The surface this binder covers is built around two exposed strand edges of a DUF2750 domain-containing protein from Bacteroidota. The strands offer backbone hydrogen bonds, while the loops and helices around them present aromatic and aliphatic side chains.

Target sequence: MSNKKVENILNLKASDRYAYLVRKVADFEQLFLISDKNGNYVTCGTEETKCIPVWPELDFAREFLNSDWRDFNVVMIELNIFLDWLDRLEMEGYFIGGFPNREFNAIVVKPNEMKSHLIFECSQYE

The starting design is a 66-residue minibinder: QDFREVRFARVRILPAENPDDIDFEVAAGGKTRIYRASPEGKLTLLEERDDPDAEGPENFIFASKL

The predicted pose of the binder on its target:
Amino acid sequence: MSNKKVENILNLKASDRYAYLVRKVADFEQLFLISDKNGNYVTCGTEETKCIPVWPELDFAREFLNSDWRDFNVVMIELNIFLDWLDRLEMEGYFIGGFPNREFNAIVVKPNEMKSHLIFECSQYE
Amino acid sequence: QDFREVRFARVRILPAENPDDIDFEVAAGGKTRIYRASPEGKLTLLEERDDPDAEGPENFIFASKL
Repeated sequence: MSNKKVENILNLKASDRYAYLVRKVADFEQLFLISDKNGNYVTCGTEETKCIPVWPELDFAREFLNSDWRDFNVVMIELNIFLDWLDRLEMEGYFIGGFPNREFNAIVVKPNEMKSHLIFECSQYE
Repeated sequence: QDFREVRFARVRILPAENPDDIDFEVAAGGKTRIYRASPEGKLTLLEERDDPDAEGPENFIFASKL
């Protein structure tokens, strides 16, 4: 993926990046997040809004991983596993940060709402 | 159902003193803070200094166990 495509998509407003995320995850049946060196998934936000940031494509998640972040990993998760995981995250009070840009701006959504968005989008391909 | 756009404080990963920990810097709310996240996700404030140029939300959490 070219740096120009990455830049153009990262410059979309947060709602458009979220829509892009939902479409790409439904189409490619995978998404990306970041783990630390101990295998813990990176989260952001506050005590009241603990968010797991997710990205639609490897190159977007990599934009976070510069030299400071060398001990962190981009992790791919398959859609079917992610959908089950969203149920657990809902019960544990987490949110999803959909496709953060370089300014750490993102749509924050409840896991069950994102699950519904993904299921609906998947129905468009049948 | 409420899609809320949220901006989180910027985070800079620092060289860790202990290889098992993650040290990071947050510049927000008129201050720069250095935190340490343990492998279990415990967050400890190591340093806080005034930084009048630091803008952004004061609250964030960086690493958590799942």

Near the binder's N-terminus, R4, V6 and F8 pair their backbones with target V108, A106 and F104. Near its C-terminus, F60 and F62 pair with target G45 and T43. Binder I13, from the intervening stretch, rests against target D68, W69 and F72.

The effects on binding described here may be plausible, but they and the structures are computed, not measured. Each mutant is made from and compared with the reference, the best design up to that point. Mutations are always in the binder.

## Mutant 1: Q1E/N59V/F62A/S64I

In the starting design, Q1 grazes target E113, and N59 grazes target G45 and T46. F62 pairs with the backbone of target T43, while S64 lies against that threonine and hydrogen-bonds to target Y94.

The mutant comes out ahead in the prediction and becomes the reference. E1 hydrogen-bonds to target H117, V59 meets target C44 and G45, and A62 keeps the backbone pairing. I64 lies against target T43 and Y94 and pairs with the backbone of target Y41. A longer strand pairing with more nonpolar cover may explain the gain, although no mutation is tested alone here.

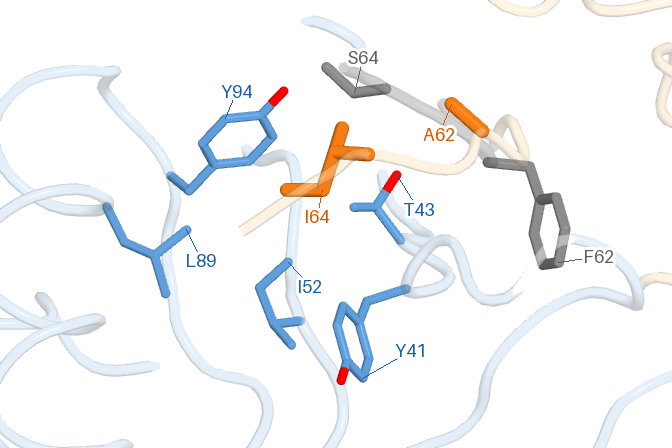
S64I and F62A near target Y41, T43 and Y94, with the old binder laid onto the new pose, old side chains in gray, new ones in orange and target residues in blue. In every panel, a dashed line is a polar contact in that particular model; only those that persist from model to model count as bonds in the text.

## Mutant 2: F8Y/R12E/F60V/I64S

Binder F8 sits among target G45, C51, F104 and V108, and R12 touches target D68. F60 and I64 pair with target G45 and Y41, and I64 also covers target T43 and Y94.

Predicted affinity is much lower, and the binder cannot be placed reliably. Possible causes include a hydroxyl added to a nonpolar site, a carboxylate brought near target D68, and smaller side chains at 60 and 64.

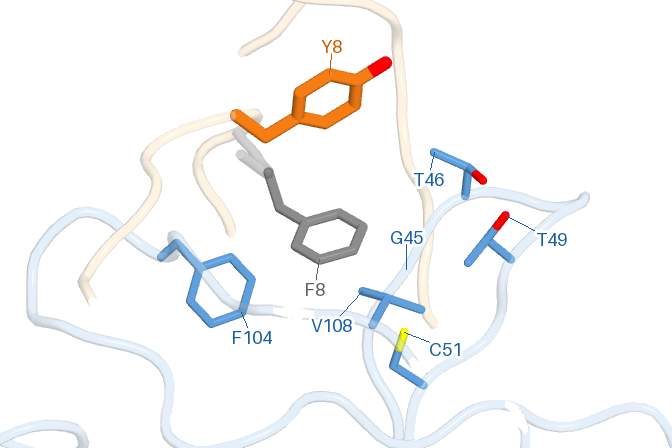
F8Y, laid onto the reference pose, among target G45, C51, F104 and V108.

## Mutant 3: R12M/P19L/F60N

Binder R12 leans on target D68, P19 leans on target K37, and F60 bonds to the backbone of target G45.

The combination is predicted to be severely damaging, and no dependable complex emerges. Removing a charge, a loop-stiffening proline and an aromatic ring could each contribute.

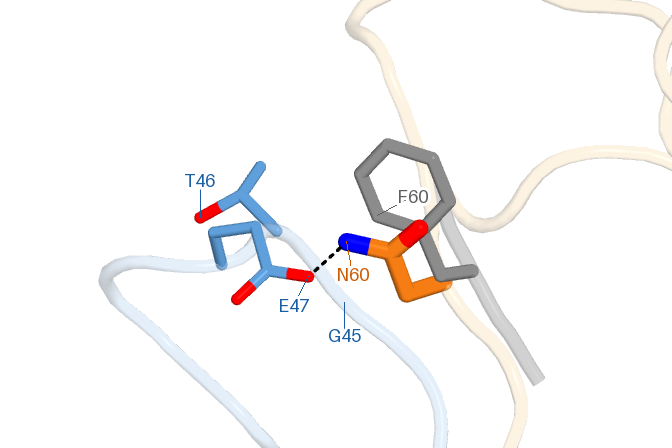
F60N beside target G45, T46 and E47.

## Mutant 4: V6Q/A63F/K65T/L66W

Binder V6 makes backbone hydrogen bonds with target N105 and A106 and touches target V108. A63 and K65 contact target N40, while L66 lies against target Y41, W85 and L89.

This mutant comes out behind in the prediction, with its binding geometry unresolved. Glutamine may suit the nonpolar surroundings less than strand-favoring valine does, and the new aromatic rings may be too bulky.

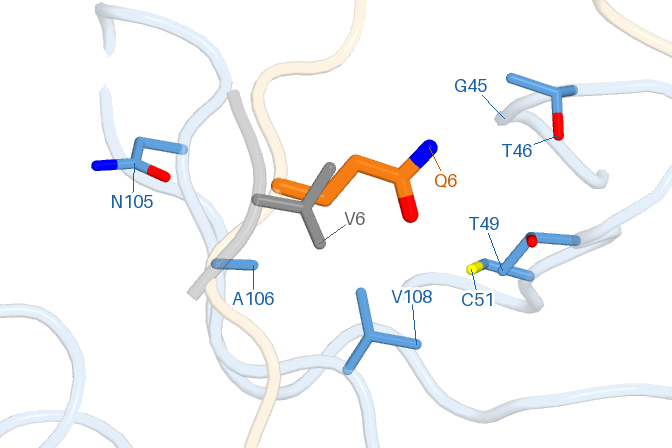
V6Q near target C51, N105, A106 and V108.

## Mutant 5: A9F

Binder A9 lies in a loop and only brushes target F104.

The mutation is predicted to be tolerated, with essentially no change, and is not carried forward. F9 finds no lasting partner on the target. Nearby, binder R7 gains contact with target N105 as binder E5 and V6 lose hydrogen bonds to it. The added ring probably brings little because it buries no target surface.

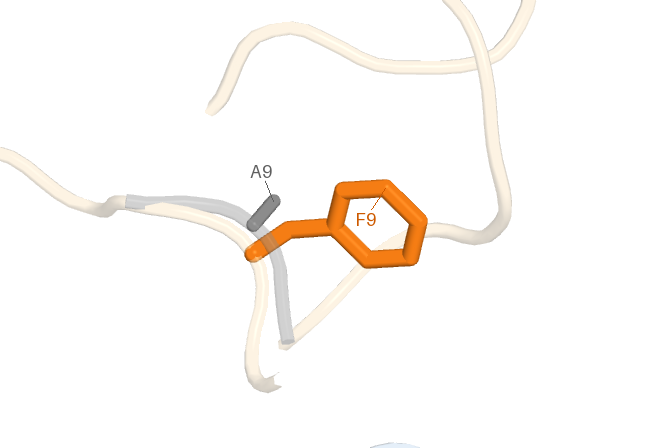
A9F, with no target residue close enough to be drawn.

## Mutant 6: A9I/V11Y/P57Q/I64M

Binder A9 is at the fringe of target F104, V11 rests on target W69, and P57 rests on target T46. I64 pairs with target Y41 and covers target T43 and Y94.

The result is a predicted loss, without a trustworthy bound structure. Positions 11 and 64 both give up beta-branched residues, which generally favor strands, so a less stable strand geometry is one possible reason.

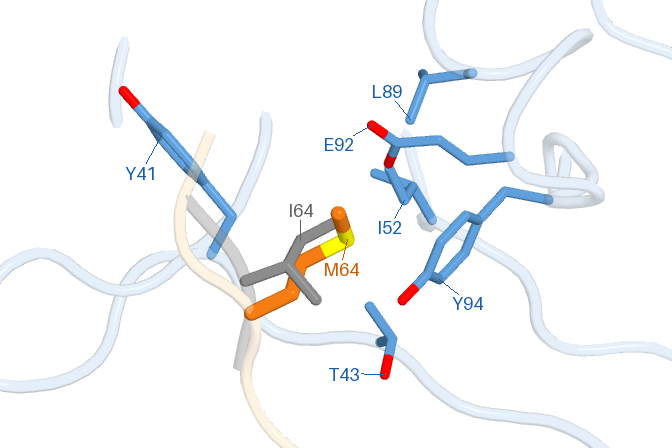
I64M among target Y41, T43, I52 and Y94.

## Mutant 7: E1Q/F3L/A27Q

Binder E1 hydrogen-bonds to target H117, and F3 lies against target Y18, I107 and H117. A27 has no consistent contact with the target.

Predicted affinity is much higher, and this mutant becomes the reference. Q1, the starting residue restored, only skims target H117. L3 keeps target Y18 and I107, and Q27 still has no steady partner. Binder R7 gains a hydrogen bond to the backbone of target E103, while F8 loses its packing against target F104. Leucine may fit its patch more easily than phenylalanine, but the contacts do not explain so large a gain or single out its source.

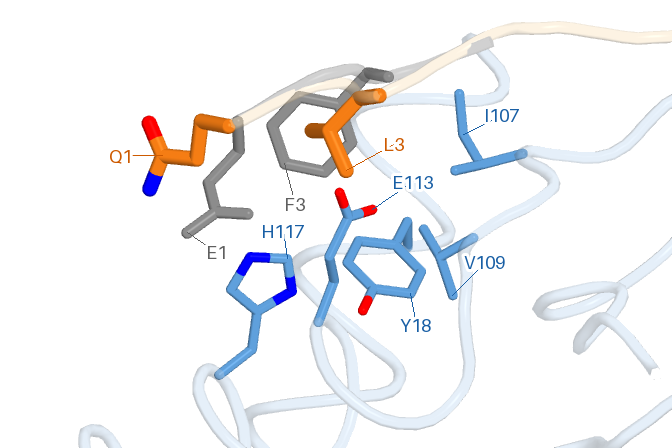
F3L and E1Q near target Y18, I107, E113 and H117.

## Mutant 8: R4M/F8I/I13M/L66V

Binder R4, F8 and I13 pair with the backbones of target V108, F104 and D68. The F8 ring meets target G45, C51 and V108, I13 meets target W69 and F72, and L66 meets target Y41, W85 and L89.

A large predicted loss follows, and the binder's position becomes uncertain. Positions 8, 13 and 66 all stay hydrophobic, so shape and reach may matter there, though losing the arginine could also be responsible.

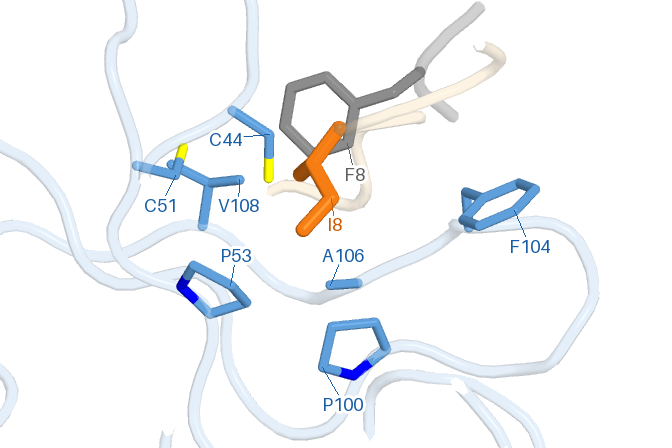
F8I among target C44, C51, F104 and V108.

## Mutant 9: R12I/F60Q/A63W/K65N

Binder R12 touches target D68, and F60 pairs with target G45 while leaning on target E47. A63 contacts target N40, which binder K65 scarcely reaches.

The mutant falls far behind in the prediction and yields no reliable arrangement of the chains. Tryptophan may crowd the space that alanine occupied, or the side chains at 12 and 60 may be missed.

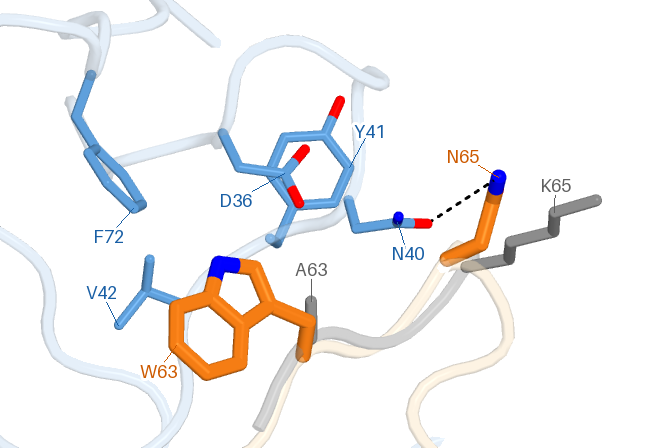
A63W and K65N near target D36, N40, V42 and F72.

## Mutant 10: V59N

Binder V59, introduced in mutant 1, sits against target C44 and G45.

Restoring asparagine is predicted to be advantageous, and this becomes the reference. N59 hydrogen-bonds to the backbone of target G45. Binder L3, F8 and F60 also pick up contacts with target S15, F104 and T46, respectively. An amide probably suits this exposed loop backbone better than valine's hydrocarbon does. A mutation that arrives in a favorable group need not be favorable itself.

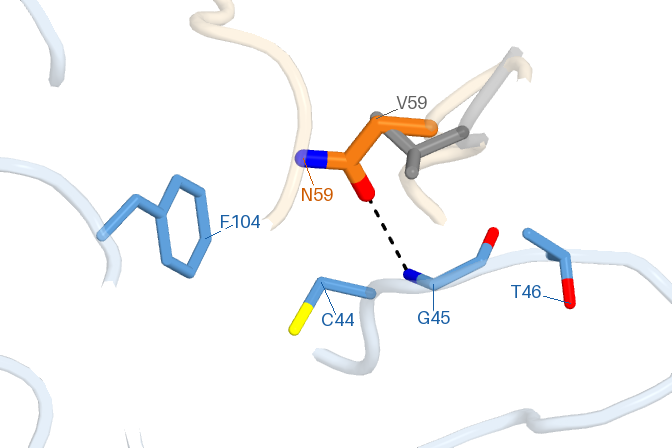
V59N beside target C44, G45, T46 and F104.

## Mutant 11: P19E/I22Q/L66K

Binder P19 lightly touches target K37, I22 rests on target F72, and L66 lies against target Y41, W85 and L89.

These mutations are predicted to be strongly damaging, and no credible complex is obtained. Polar groups replace hydrocarbon at two nonpolar patches, where shedding their water would probably be costly. Losing the proline may add to this.

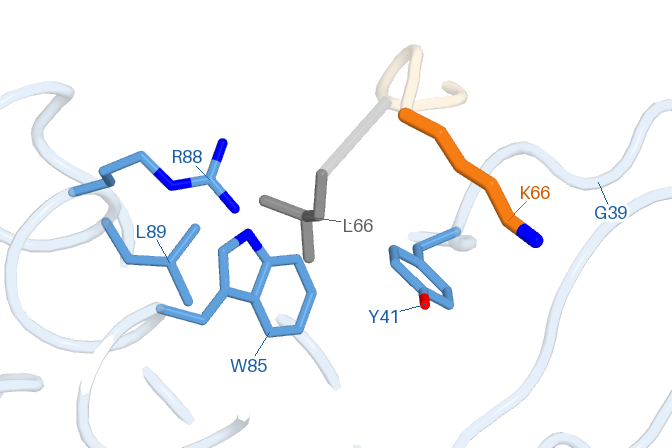
L66K near target Y41, W85, R88 and L89.

## Mutant 12: I64Q

Binder I64 pairs with target Y41, and its side chain nestles among target T43, I52 and Y94.

Predicted affinity is far lower. Q64 keeps the backbone pairing but loses that side-chain packing, although binder L66 now reaches target Y94. Farther away, the salt bridge from binder R10 to target D68 disappears, as do the contacts of L3 with target S15 and R4 with target T49. This single mutation suggests that the site needs nonpolar filling as well as a paired backbone.

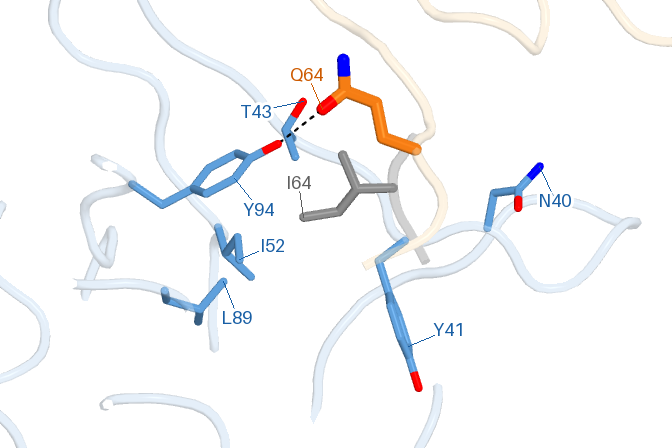
I64Q among target Y41, T43, I52 and Y94.

## Mutant 13: R7Y

Binder R7 makes only glancing contact with target E103, F104 and N105.

Tyrosine brings a large predicted loss. Y7 settles against target N105 and binder N59 against target G45, but binder L3, R4 and I13 lose contacts with target S15, T49 and R70. Arginine may offer a longer-range attraction to target E103, though the local contacts do not account for the size of the effect.

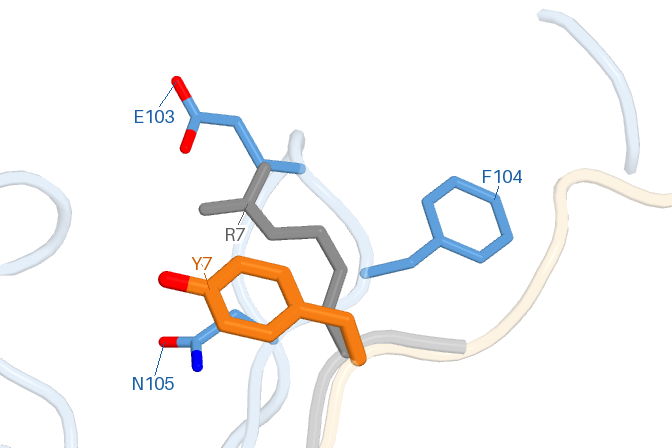
R7Y beside target E103, F104 and N105.

## Mutant 14: F60W

Binder F60 pairs with target G45 and lies across target T46 and E47.

The mutant comes out far behind in the prediction. W60 keeps the same partners, yet binder L3, R4 and I13 lose the same contacts as in mutant 13. The larger ring might shift the binder, but losses shared by unrelated mutations say little about the cause.

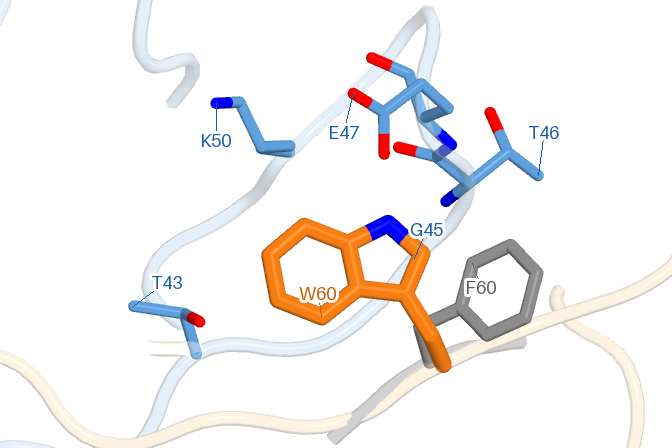
F60W near target T43, G45, T46 and E47.

## Mutant 15: E5Y/V11R/R12K/I61L

Binder E5 touches target A14 and hydrogen-bonds to target N105, and R12 grazes target D68. V11 and I61 both lie against target W69, with I61 also meeting target C44.

Predicted affinity drops sharply, leaving no well-defined binding mode. Disturbed packing around target W69 is a plausible reason, as is losing the glutamate's hydrogen bond.

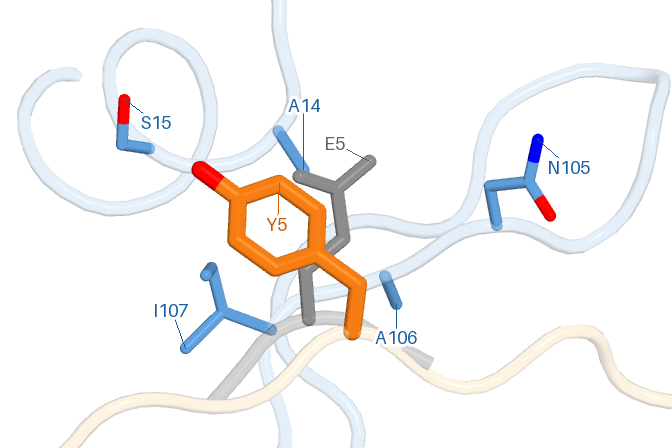
E5Y near target A14, S15, N105 and I107.

## Mutant 16: I13E/F60H/L66M

Binder I13 pairs with target D68 and contacts target W69, R70 and F72. F60 covers target T46 and E47, and L66 covers target Y41, W85 and L89.

The set is predicted to be highly damaging. E13 keeps its pairing and hydrogen-bonds to the backbone of target D71, but it sits near that residue's negative charge and leaves target W69 and R70. H60 retains only its backbone bond, whereas M66 keeps leucine's partners and adds a backbone hydrogen bond to target R88. Charge repulsion and lost packing at 13 and 60 are the likelier causes.

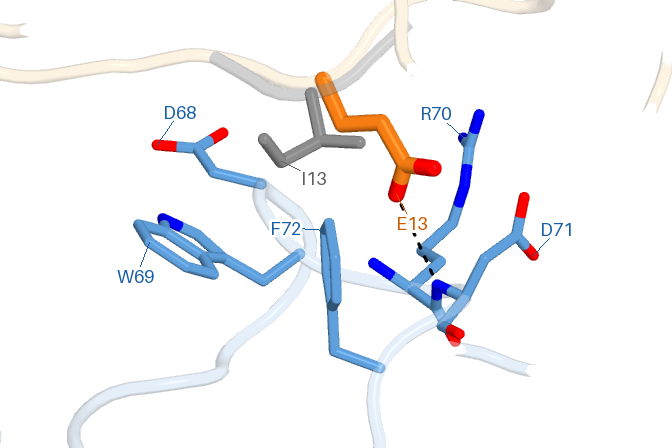
I13E near target D68, W69, D71 and F72.

## Mutant 17: I61L

Binder I61, in the C-terminal strand, contacts target C44 and W69.

Changing to its isomer gives a large predicted loss. L61 touches the same residues, while binder L3, I13 and D20 lose contacts with target S15, R70 and N38. The local contacts offer no explanation, but isoleucine's beta branch may help hold the strand in shape.

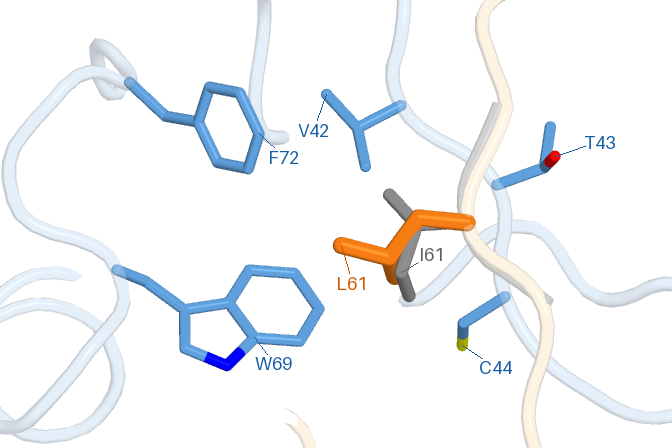
I61L among target V42, C44, W69 and F72.

## Mutant 18: Q1R/E5M/F60S

Binder Q1 brushes target E113, and E5 contacts target A14 and N105. F60 pairs with target G45 and rests on target T46 and E47.

The mutant lands far behind in the prediction, with no reliable placement on the target. Serine probably cannot cover the loop as phenylalanine does, and methionine is a poor substitute for glutamate as a hydrogen-bond acceptor.

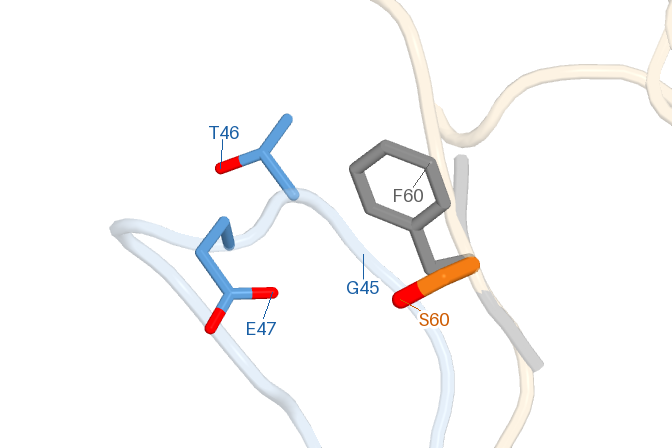
F60S beside target G45, T46 and E47.

## What this target wants from a binder

The best design overall is mutant 10: QDLREVRFARVRILPAENPDDIDFEVQAGGKTRIYRASPEGKLTLLEERDDPDAEGPENFIAAIKL

It carries F3L/A27Q/F62A/S64I, with positions 1 and 59 back at their starting residues. Its predicted affinity is much higher than that of the starting design, and its interface is modelled with confidence.

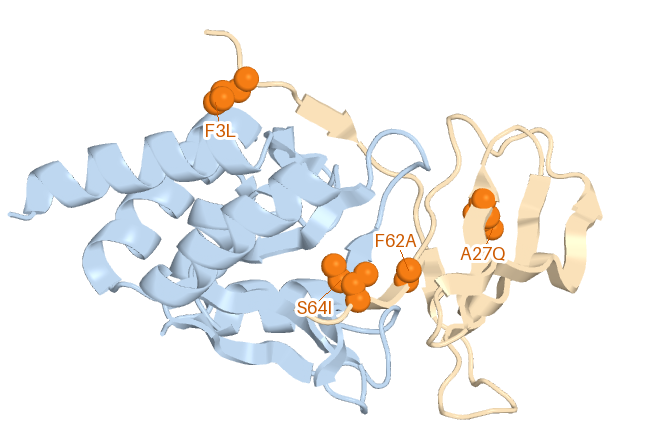
The whole final complex, with the target in pale blue, the binder in pale orange and side chains that differ from the start as orange spheres.

The predictions favor a binder that pairs with both strand edges and covers the neighboring surface with closely fitting side chains. Binder positions 4, 6 and 8 pair with target V108, A106 and F104, and positions 60, 62 and 64 pair with target G45, T43 and Y41. Single mutations give the clearest preferences: isoleucine over glutamine at 64, isoleucine over leucine at 61, phenylalanine over tryptophan at 60, hydrogen-bonding asparagine over valine at 59, and arginine over tyrosine at 7.

Grouped mutations and modelled contacts give weaker support to the rest. They favor leucine at 3 against target Y18 and I107, glutamate at 5 for target N105, and valine at 6 with phenylalanine at 8 around target V108. They also favor branched nonpolar residues at 11, 13 and 22 over target W69 and F72, and leucine at 66 against target Y41, W85 and L89. Alanine suffices for the backbone pairing at 62.

The predictions argue against polar side chains on these nonpolar patches and against negative charge near target D68 and D71, and they show no benefit from an aromatic ring at binder position 9. At binder positions 60 and 61, they disfavor even conservative substitutions that keep the same target partners.